# Redesigning a minibinder for a thioredoxin domain

The target is a thioredoxin domain-containing protein from Bacillales.

Target sequence: MTELNEPELLNELETAGQPLVVFVYTPLCGTCKAARRMLEVAEHLLPFTVAVVAANVNMMPGVVSKYRISSVPALMVVPGSRDVAPVIHYSLGSVERILEYIRSVTS

Starting binder sequence: SRKEEFKRNLKEFIRIYKEERSVEALRKFTEEKVSERFKKLFFELVEMFSNGLIEEFMAGLNLDN

Predicted starting complex, target first:
Amino acid sequence: MTELNEPELLNELETAGQPLVVFVYTPLCGTCKAARRMLEVAEHLLPFTVAVVAANVNMMPGVVSKYRISSVPALMVVPGSRDVAPVIHYSLGSVERILEYIRSVTS
Amino acid sequence: SRKEEFKRNLKEFIRIYKEERSVEALRKFTEEKVSERFKKLFFELVEMFSNGLIEEFMAGLNLDN
């Protein structure tokens, strides 16, 4: 899972391409570690390609403010066109729930 | 394909969990049967099982499709 800094993440959020999934986390966060593993499993189970990246919430104050990210772990799911705002999810307790979030923007 | 291989390995991992309820059996399966590209993730899943998180992980998951 590729790690992005804030300039890289802003560029990906604004540039049309593949559907994008952003895992927003902080180091030393147990629930973030579990959610990351579930997202990694979900990524391998998807029948299609999406871009999956990670970003440290502490290093991206502009993105946090712009998208009103309120807690971690968070999953930002972004349609390929970038014409529609990201949908941000905080309930990351199962692989199937994460799969549902990702499928909702690629359908 | 790599996705089919992953799915096959995950199905067997889950089957072993349900039948044996043994962290050691899951670790042995991972060491012996899971390809190098997936081993790191599967060892992390063994840790989640030992911490009681596997039921949440599997909630609603259907690998037959």

All structures and outcomes described here are computed predictions, untested by experiment.

## Trial 1: L41Y/A59E

Binder Leu41, in helix 3, rests against target Glu40 and Val41, while Ala59, in a binder loop, grazes target Ser94 and Glu96. Due to L41Y/A59E, the predicted interaction is severely undermined, and the starting design remains the running best.

The tyrosine trades target Val41 for His44, which loses its contact with binder Phe38. The glutamate forms a salt bridge with target Arg97. Disturbed packing may outweigh the new charge pair, although neither mutation is tested alone.

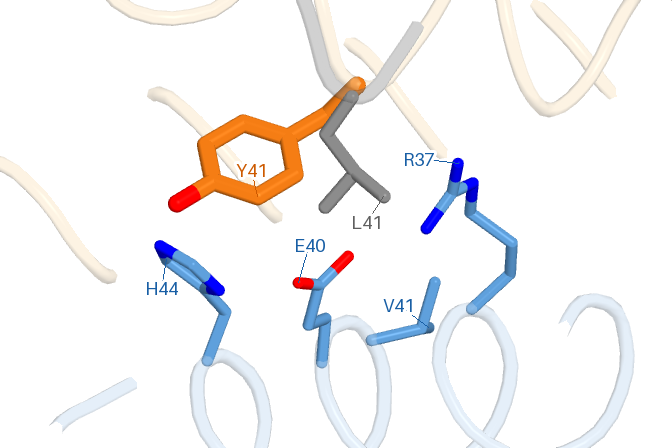
L41Y beside target Arg37, Glu40, Val41 and His44, with the old side chain gray, the new one orange and target residues blue. The close-ups each come from a single predicted structure, whose polar contacts are dashed; the discussion ignores those that don't recur across predictions.

## Trial 2: L41Y/L45Y

Binder Leu41 and Leu45 lie a turn apart in helix 3, and both touch target Val41. If L41Y/L45Y is made, the binder is predicted to bind far worse.

The variant cannot be placed reliably on the target, so its contacts are unknown. Two bulky, polar-tipped rings probably fit poorly around one small valine.

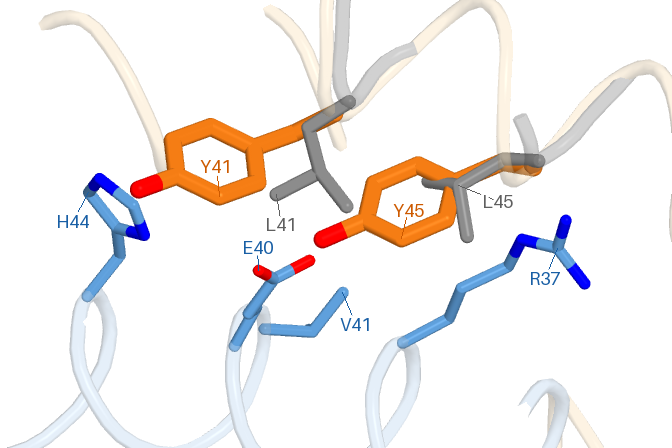
L41Y/L45Y, superimposed on the earlier pose, with target Arg37, Glu40, Val41 and His44.

## Trial 3: F6L/L41H

Binder Phe6, in helix 1, spans target Val41, His44 and Leu45, next to the patch covered by binder Leu41. F6L/L41H makes the binder's predicted binding much weaker.

No dependable arrangement of the complex emerges. Shrinking one hydrophobic side chain and making the other polar plausibly leaves target Val41 poorly covered.

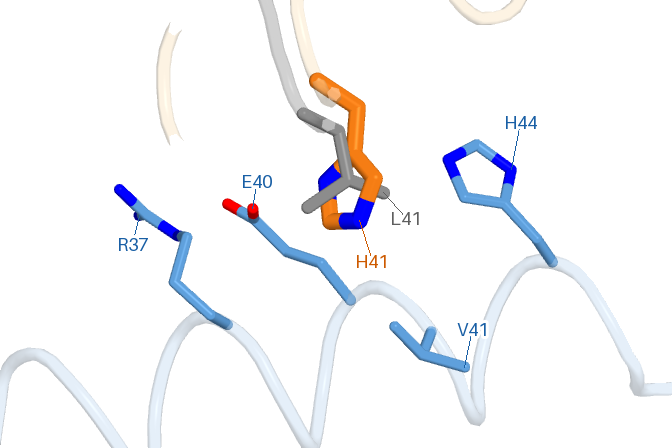
L41H with target Arg37, Glu40, Val41 and His44.

## Trial 4: F6S/M48F

Binder Phe6 gives up the ring that covers target Val41, His44 and Leu45, while binder Met48, lying against target Arg37 and Met38 from helix 3, acquires one. Between F6S/M48F and the running best, the predicted advantage goes to the running best by a wide margin.

The binding geometry is uncertain. Serine offers little nonpolar surface, and a rigid ring elsewhere apparently cannot compensate or adds a problem of its own.

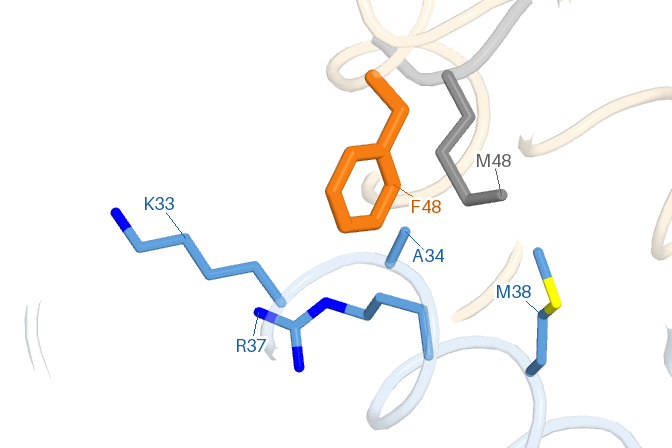
M48F with target Lys33, Ala34, Arg37 and Met38.

## Trial 5: K3M/F57A

Binder Lys3, in helix 1, touches target Leu46 and hydrogen-bonds to its backbone. Binder Phe57, in helix 4, contacts target Met38, Val41 and Val95. Put simply, K3M/F57A is expected to make this binder stick far less tightly.

There is no trustworthy model of the new contacts. A methionine side chain cannot donate lysine's hydrogen bond, and alanine lacks the ring, but this trial alone cannot tell which change matters.

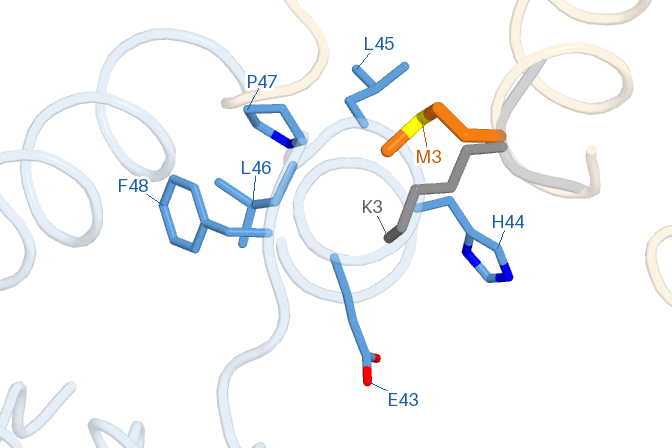
K3M, superimposed on the earlier pose, with target residues Glu43 through Phe48.

## Trial 6: L63K

Leu63, in the loop near the binder's C terminus, leans on target Leu45. Due to L63K, the modelled interaction is greatly weakened.

The lysine leaves target Leu45 and only brushes target Glu96. A charged group is costly to bury, so the likely cause is the loss of a hydrophobic contact. Even a residue near the end of a chain can matter.

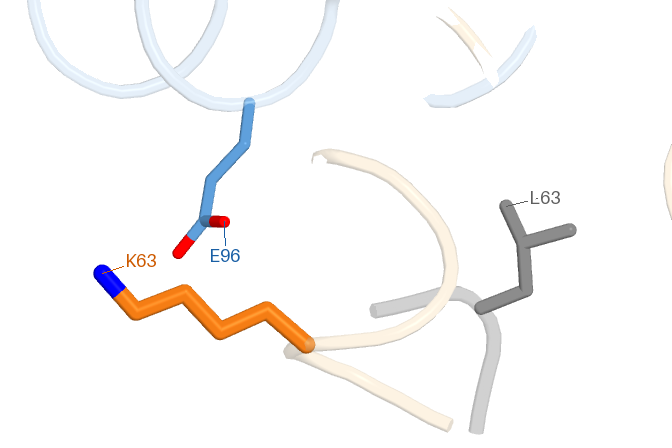
L63K near target Glu96, with the earlier binder superimposed on the new pose.

## Trial 7: L41N

Binder Leu41, the neighbor of target Glu40 and Val41, becomes a polar residue of similar size. If L41N is made, the binder is expected to bind worse.

The asparagine hydrogen-bonds to target His44 but gives up leucine's packing, and binder Phe57 loses touch with target Met38. The hydrogen bond probably does not repay the lost nonpolar contact.

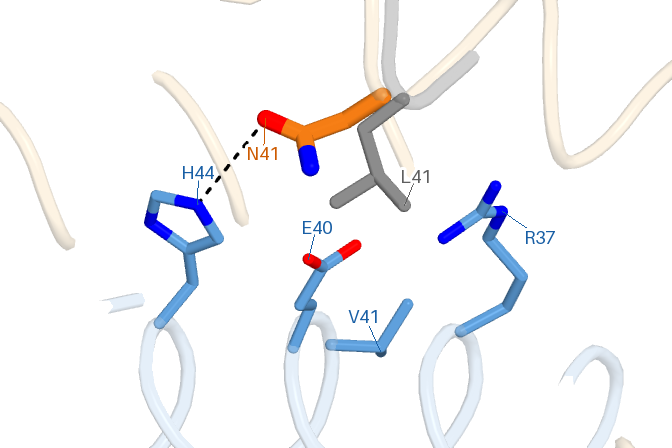
L41N with target Arg37, Glu40, Val41 and His44.

## Trial 8: F6V/F38L

Binder Phe6 and Phe38, the latter in helix 3, both touch target His44, and Phe6 also reaches target Val41 and Leu45. F6V/F38L makes the design a far poorer binder in the prediction.

Both replacements still meet target His44, but the valine falls short of target Val41. Binder Lys3 gains contact with target Leu45 while losing its bond to Leu46, and binder Leu41 parts from target Glu40. The shorter reach at position 6 is a plausible cause, though it is not isolated.

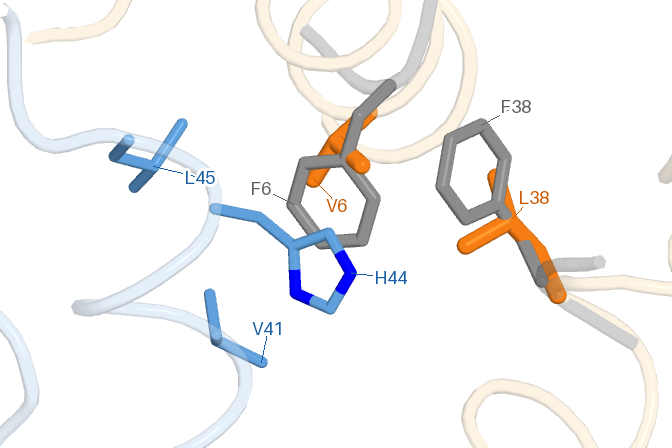
F6V/F38L with target Val41, His44 and Leu45.

## Trial 9: L10V

Binder Leu10, in helix 1, makes only glancing contact with target Val41 and Leu45. When L10V is set against the running best, predicted binding favors the running best.

The valine has no lasting contact with the target. Leucine may help seal the edge of the hydrophobic patch, and it also suits a helix better than β-branched valine does.

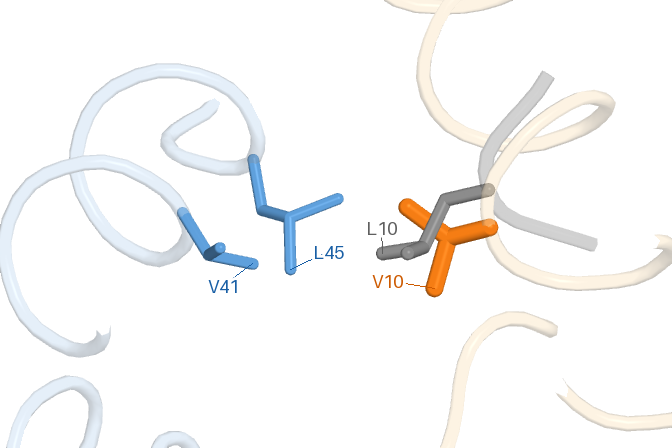
L10V with target Val41 and Leu45.

## Trial 10: S50E/L53E

Binder Ser50, in helix 3, has no persistent target contact, and Leu53, in helix 4, just skims target Ala34. Put simply, S50E/L53E is predicted to leave the binder sticking about as before, and the pair is not kept.

Neither glutamate engages the target steadily. Both presumably face solvent, where charge is easily accommodated.

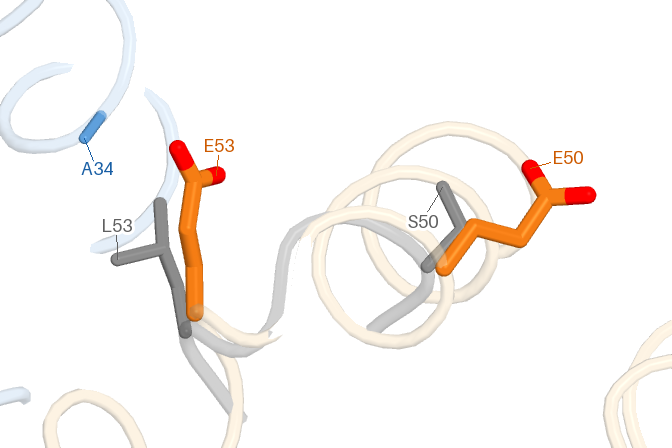
S50E/L53E with target Ala34.

## Trial 11: K3P/F57I

Binder Lys3 bonds to the backbone of target Leu46, and binder Phe57 covers target Met38, Val41 and Val95. With K3P/F57I, the predicted strength of the interaction is essentially undisturbed, so the starting design stays the running best.

The proline loses the hydrogen bond and merely grazes target His44. The isoleucine keeps target Met38 and forms a backbone-to-backbone hydrogen bond with target Val95, against which binder Met58 now settles. A gain in helix 4 may offset a loss in helix 1.

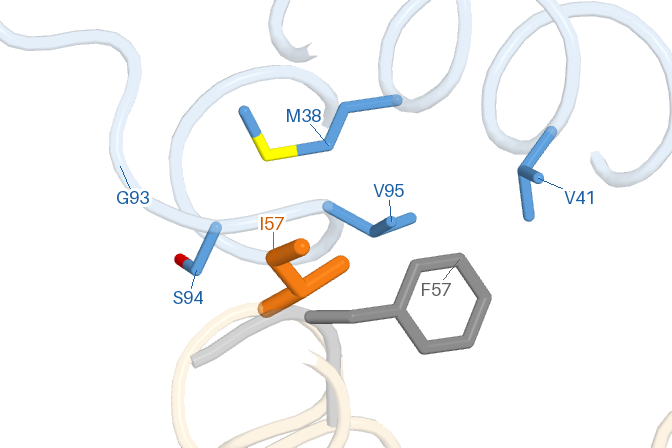
F57I with target Met38, Val41, Gly93, Ser94 and Val95.

## Trial 12: F57A

Here the only change is to remove the ring of binder Phe57 from target Met38, Val41 and Val95. If F57A is made, the binder is predicted to bind better, and this variant becomes the running best.

The alanine still touches target Met38, and its backbone hydrogen-bonds to that of target Val95, which binder Met58 also contacts. Binder Lys3 shifts its bond from target Leu46 to Leu45. A smaller side chain probably lets the two backbones approach each other. The result also implicates K3M in trial 5, at least when alanine occupies position 57.

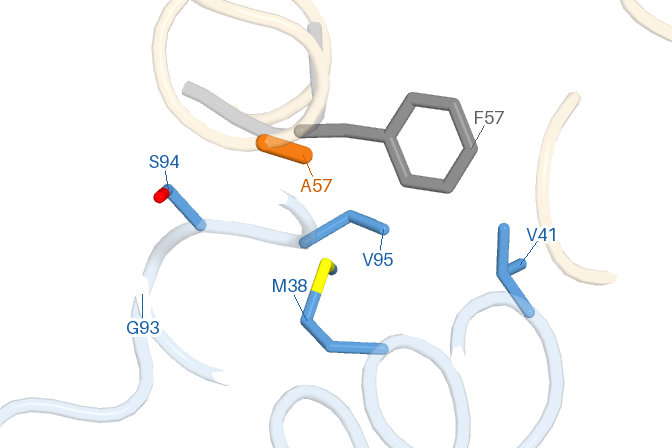
F57A with target Met38, Val41, Gly93, Ser94 and Val95.

## Trial 13: E56Y

In the running best, Glu56 of binder helix 4 lies against Gly93 in a target loop. E56Y makes the binder bind less well in the prediction, and it is discarded.

The tyrosine touches the same glycine, while binder Lys3 moves back from target Leu45 to Leu46. The ring finds no new partner, but the contacts do not clearly explain the decline.

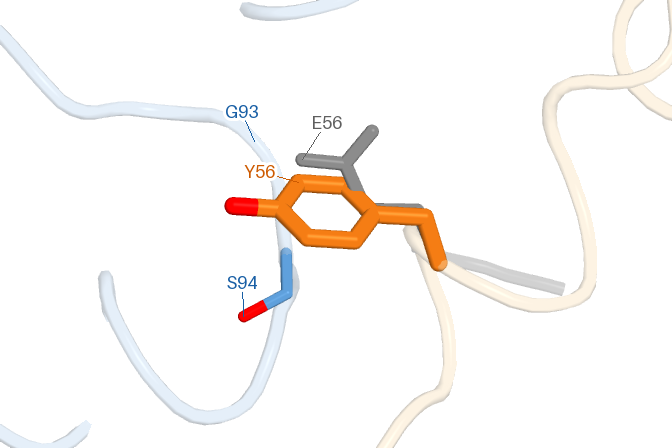
E56Y with target Gly93 and Ser94.

## Trial 14: E44D/E56Q

Binder Glu44, in helix 3, rests on target Arg37 near the like charge of target Glu40, and binder Glu56 touches target Gly93. Between E44D/E56Q and the running best, the predicted advantage goes to the variant, so both mutations join F57A.

The aspartate forms a salt bridge with target Arg37, though it remains near Glu40. The glutamine only skims target Gly93 and Ser94. Elsewhere, binder Met48 loses target Met38, and binder Lys40 comes near the like-charged target Arg37. The salt bridge may outweigh these costs, but either mutation could be responsible.

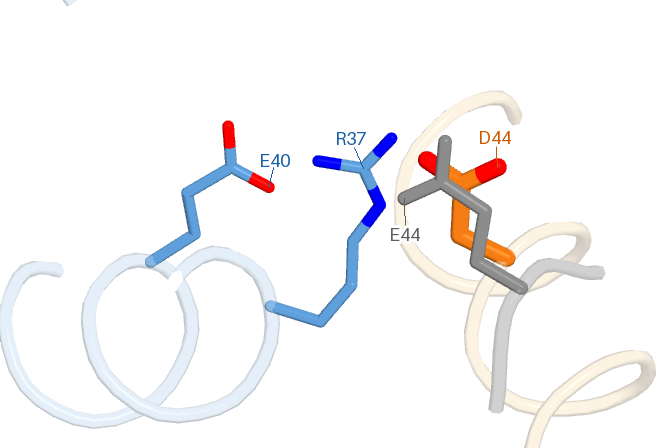
E44D with target Arg37 and Glu40.

## Trial 15: K3R/I54L

Binder Lys3 now touches target Leu45 and bonds to its backbone, whereas Ile54, in binder helix 4, has no regular target contact. Put simply, K3R/I54L is expected to make this binder stick more tightly, and both mutations are carried forward.

The arginine hydrogen-bonds to the backbones of target Leu45 and Leu46 and lies along both residues and Pro47. Binder Leu10 also closes onto target Leu45. Arginine's broad guanidinium group seems well suited to neighboring backbone carbonyls. Binder Leu54 makes no steady contact, but an indirect contribution remains possible.

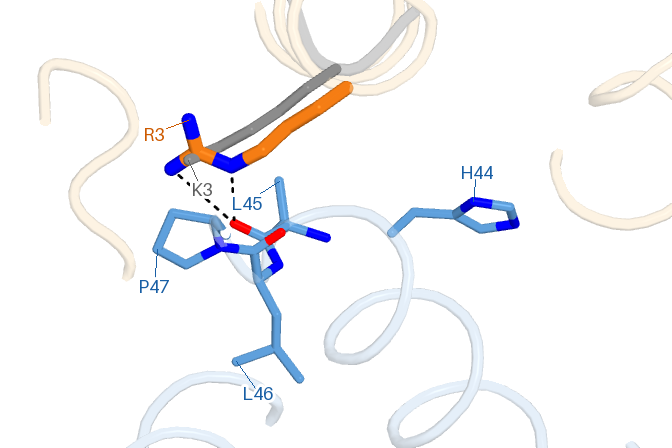
K3R with target His44, Leu45, Leu46 and Pro47.

## Trial 16: L41R/L63Q

Binder Leu41 sits against target Glu40 and Val41, and binder Leu63 against target Leu45. Due to L41R/L63Q, the computed interaction is badly undermined, and the running best is unchanged.

The variant has no reliable position on the target. Arginine could in principle pair with target Glu40, but both mutations put polar groups on nonpolar surface, a likely cost that agrees with trials 6 and 7.

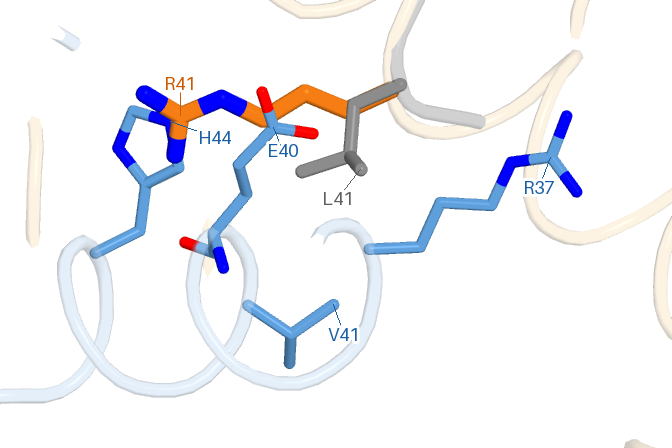
L41R, superimposed on the earlier pose, with target Arg37, Glu40, Val41 and His44.

## Trial 17: F38L

Phe38, in binder helix 3, contacts target His44. If F38L is made, the binder is predicted to bind about equally well, and the phenylalanine is retained.

Leucine preserves the contact, so an aromatic ring appears unnecessary here. This points toward F6V as the main problem in trial 8, although the surrounding sequence has since changed.

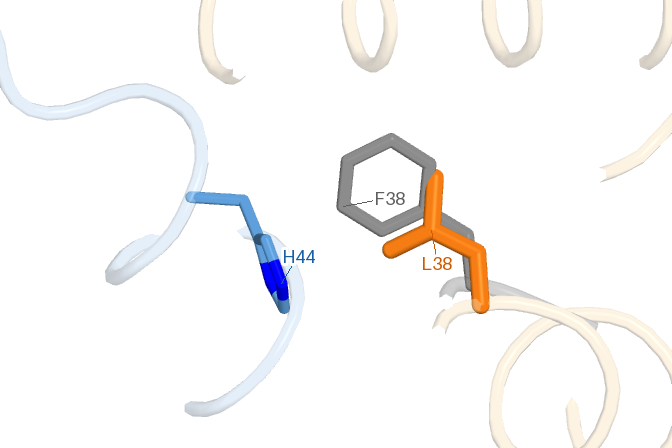
F38L with target His44.

## Trial 18: F6T/A57L

Binder Phe6 covers target Val41, His44 and Leu45, while binder Ala57 touches target Met38 and bonds to the backbone of Val95. F6T/A57L makes predicted binding far worse, and neither mutation is kept.

The leucine preserves the backbone bond and adds packing against target Val95. The threonine, like valine earlier, misses target Val41, and binder Arg3 no longer lies against target Leu46. New contacts from binder Arg2, Met48 and Gln56 do not make up the difference. Losing the ring at position 6 is the likelier cause, though added bulk at 57 may contribute.

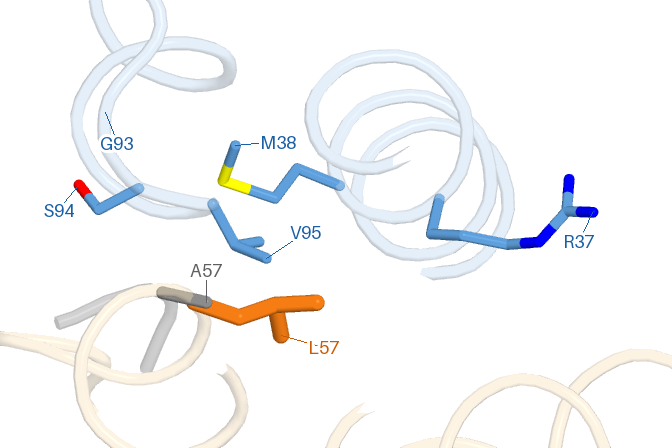
A57L with target Arg37, Met38, Gly93, Ser94 and Val95.

## The final design

The best design overall comes from trial 15 and carries K3R/E44D/I54L/E56Q/F57A. It is predicted to bind far better than the starting design, and its interface is modelled with confidence.

Final binder sequence: SRREEFKRNLKEFIRIYKEERSVEALRKFTEEKVSERFKKLFFDLVEMFSNGLLEQAMAGLNLDN

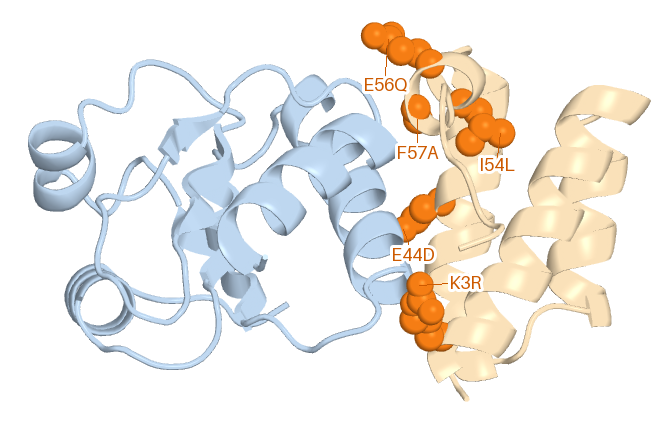
The final complex, with the target pale blue, the binder pale orange and side chains that differ from the start as orange spheres.

## What this target wants from a binder

Above all, the predictions favor hydrophobic cover over target Val41, His44 and Leu45. Binder Phe6 supplies it together with leucines at 10, 41, 45, 61 and 63. Single mutations support leucine at 10, 41 and 63, whereas the case for Phe6 rests on paired mutations. Binder position 38 accepts either phenylalanine or leucine.

Around this patch, the predictions favor hydrogen bonds to the target backbone. A small residue at binder position 57 suits the approach to target Val95, with binder Met58 alongside, and arginine at position 3 reaches target Leu45 and Leu46. Acidic binder residues meet the target's basic ones, Asp44 pairing with Arg37 and Glu47 with Lys33, while binder Met48 lies against target Arg37. Arg3 and Asp44 each enter the binder with a second mutation, so their individual benefits are inferred.

The changes to avoid in the binder are polar or bulkier replacements for Leu41, polar ones for Leu63, shorter side chains at 6 and 10, methionine at 3 and tyrosine at 56. Added charge appears tolerated at 50 and 53, away from the main contacts, but the predictions do not favor gaining a polar contact at the expense of the central hydrophobic packing.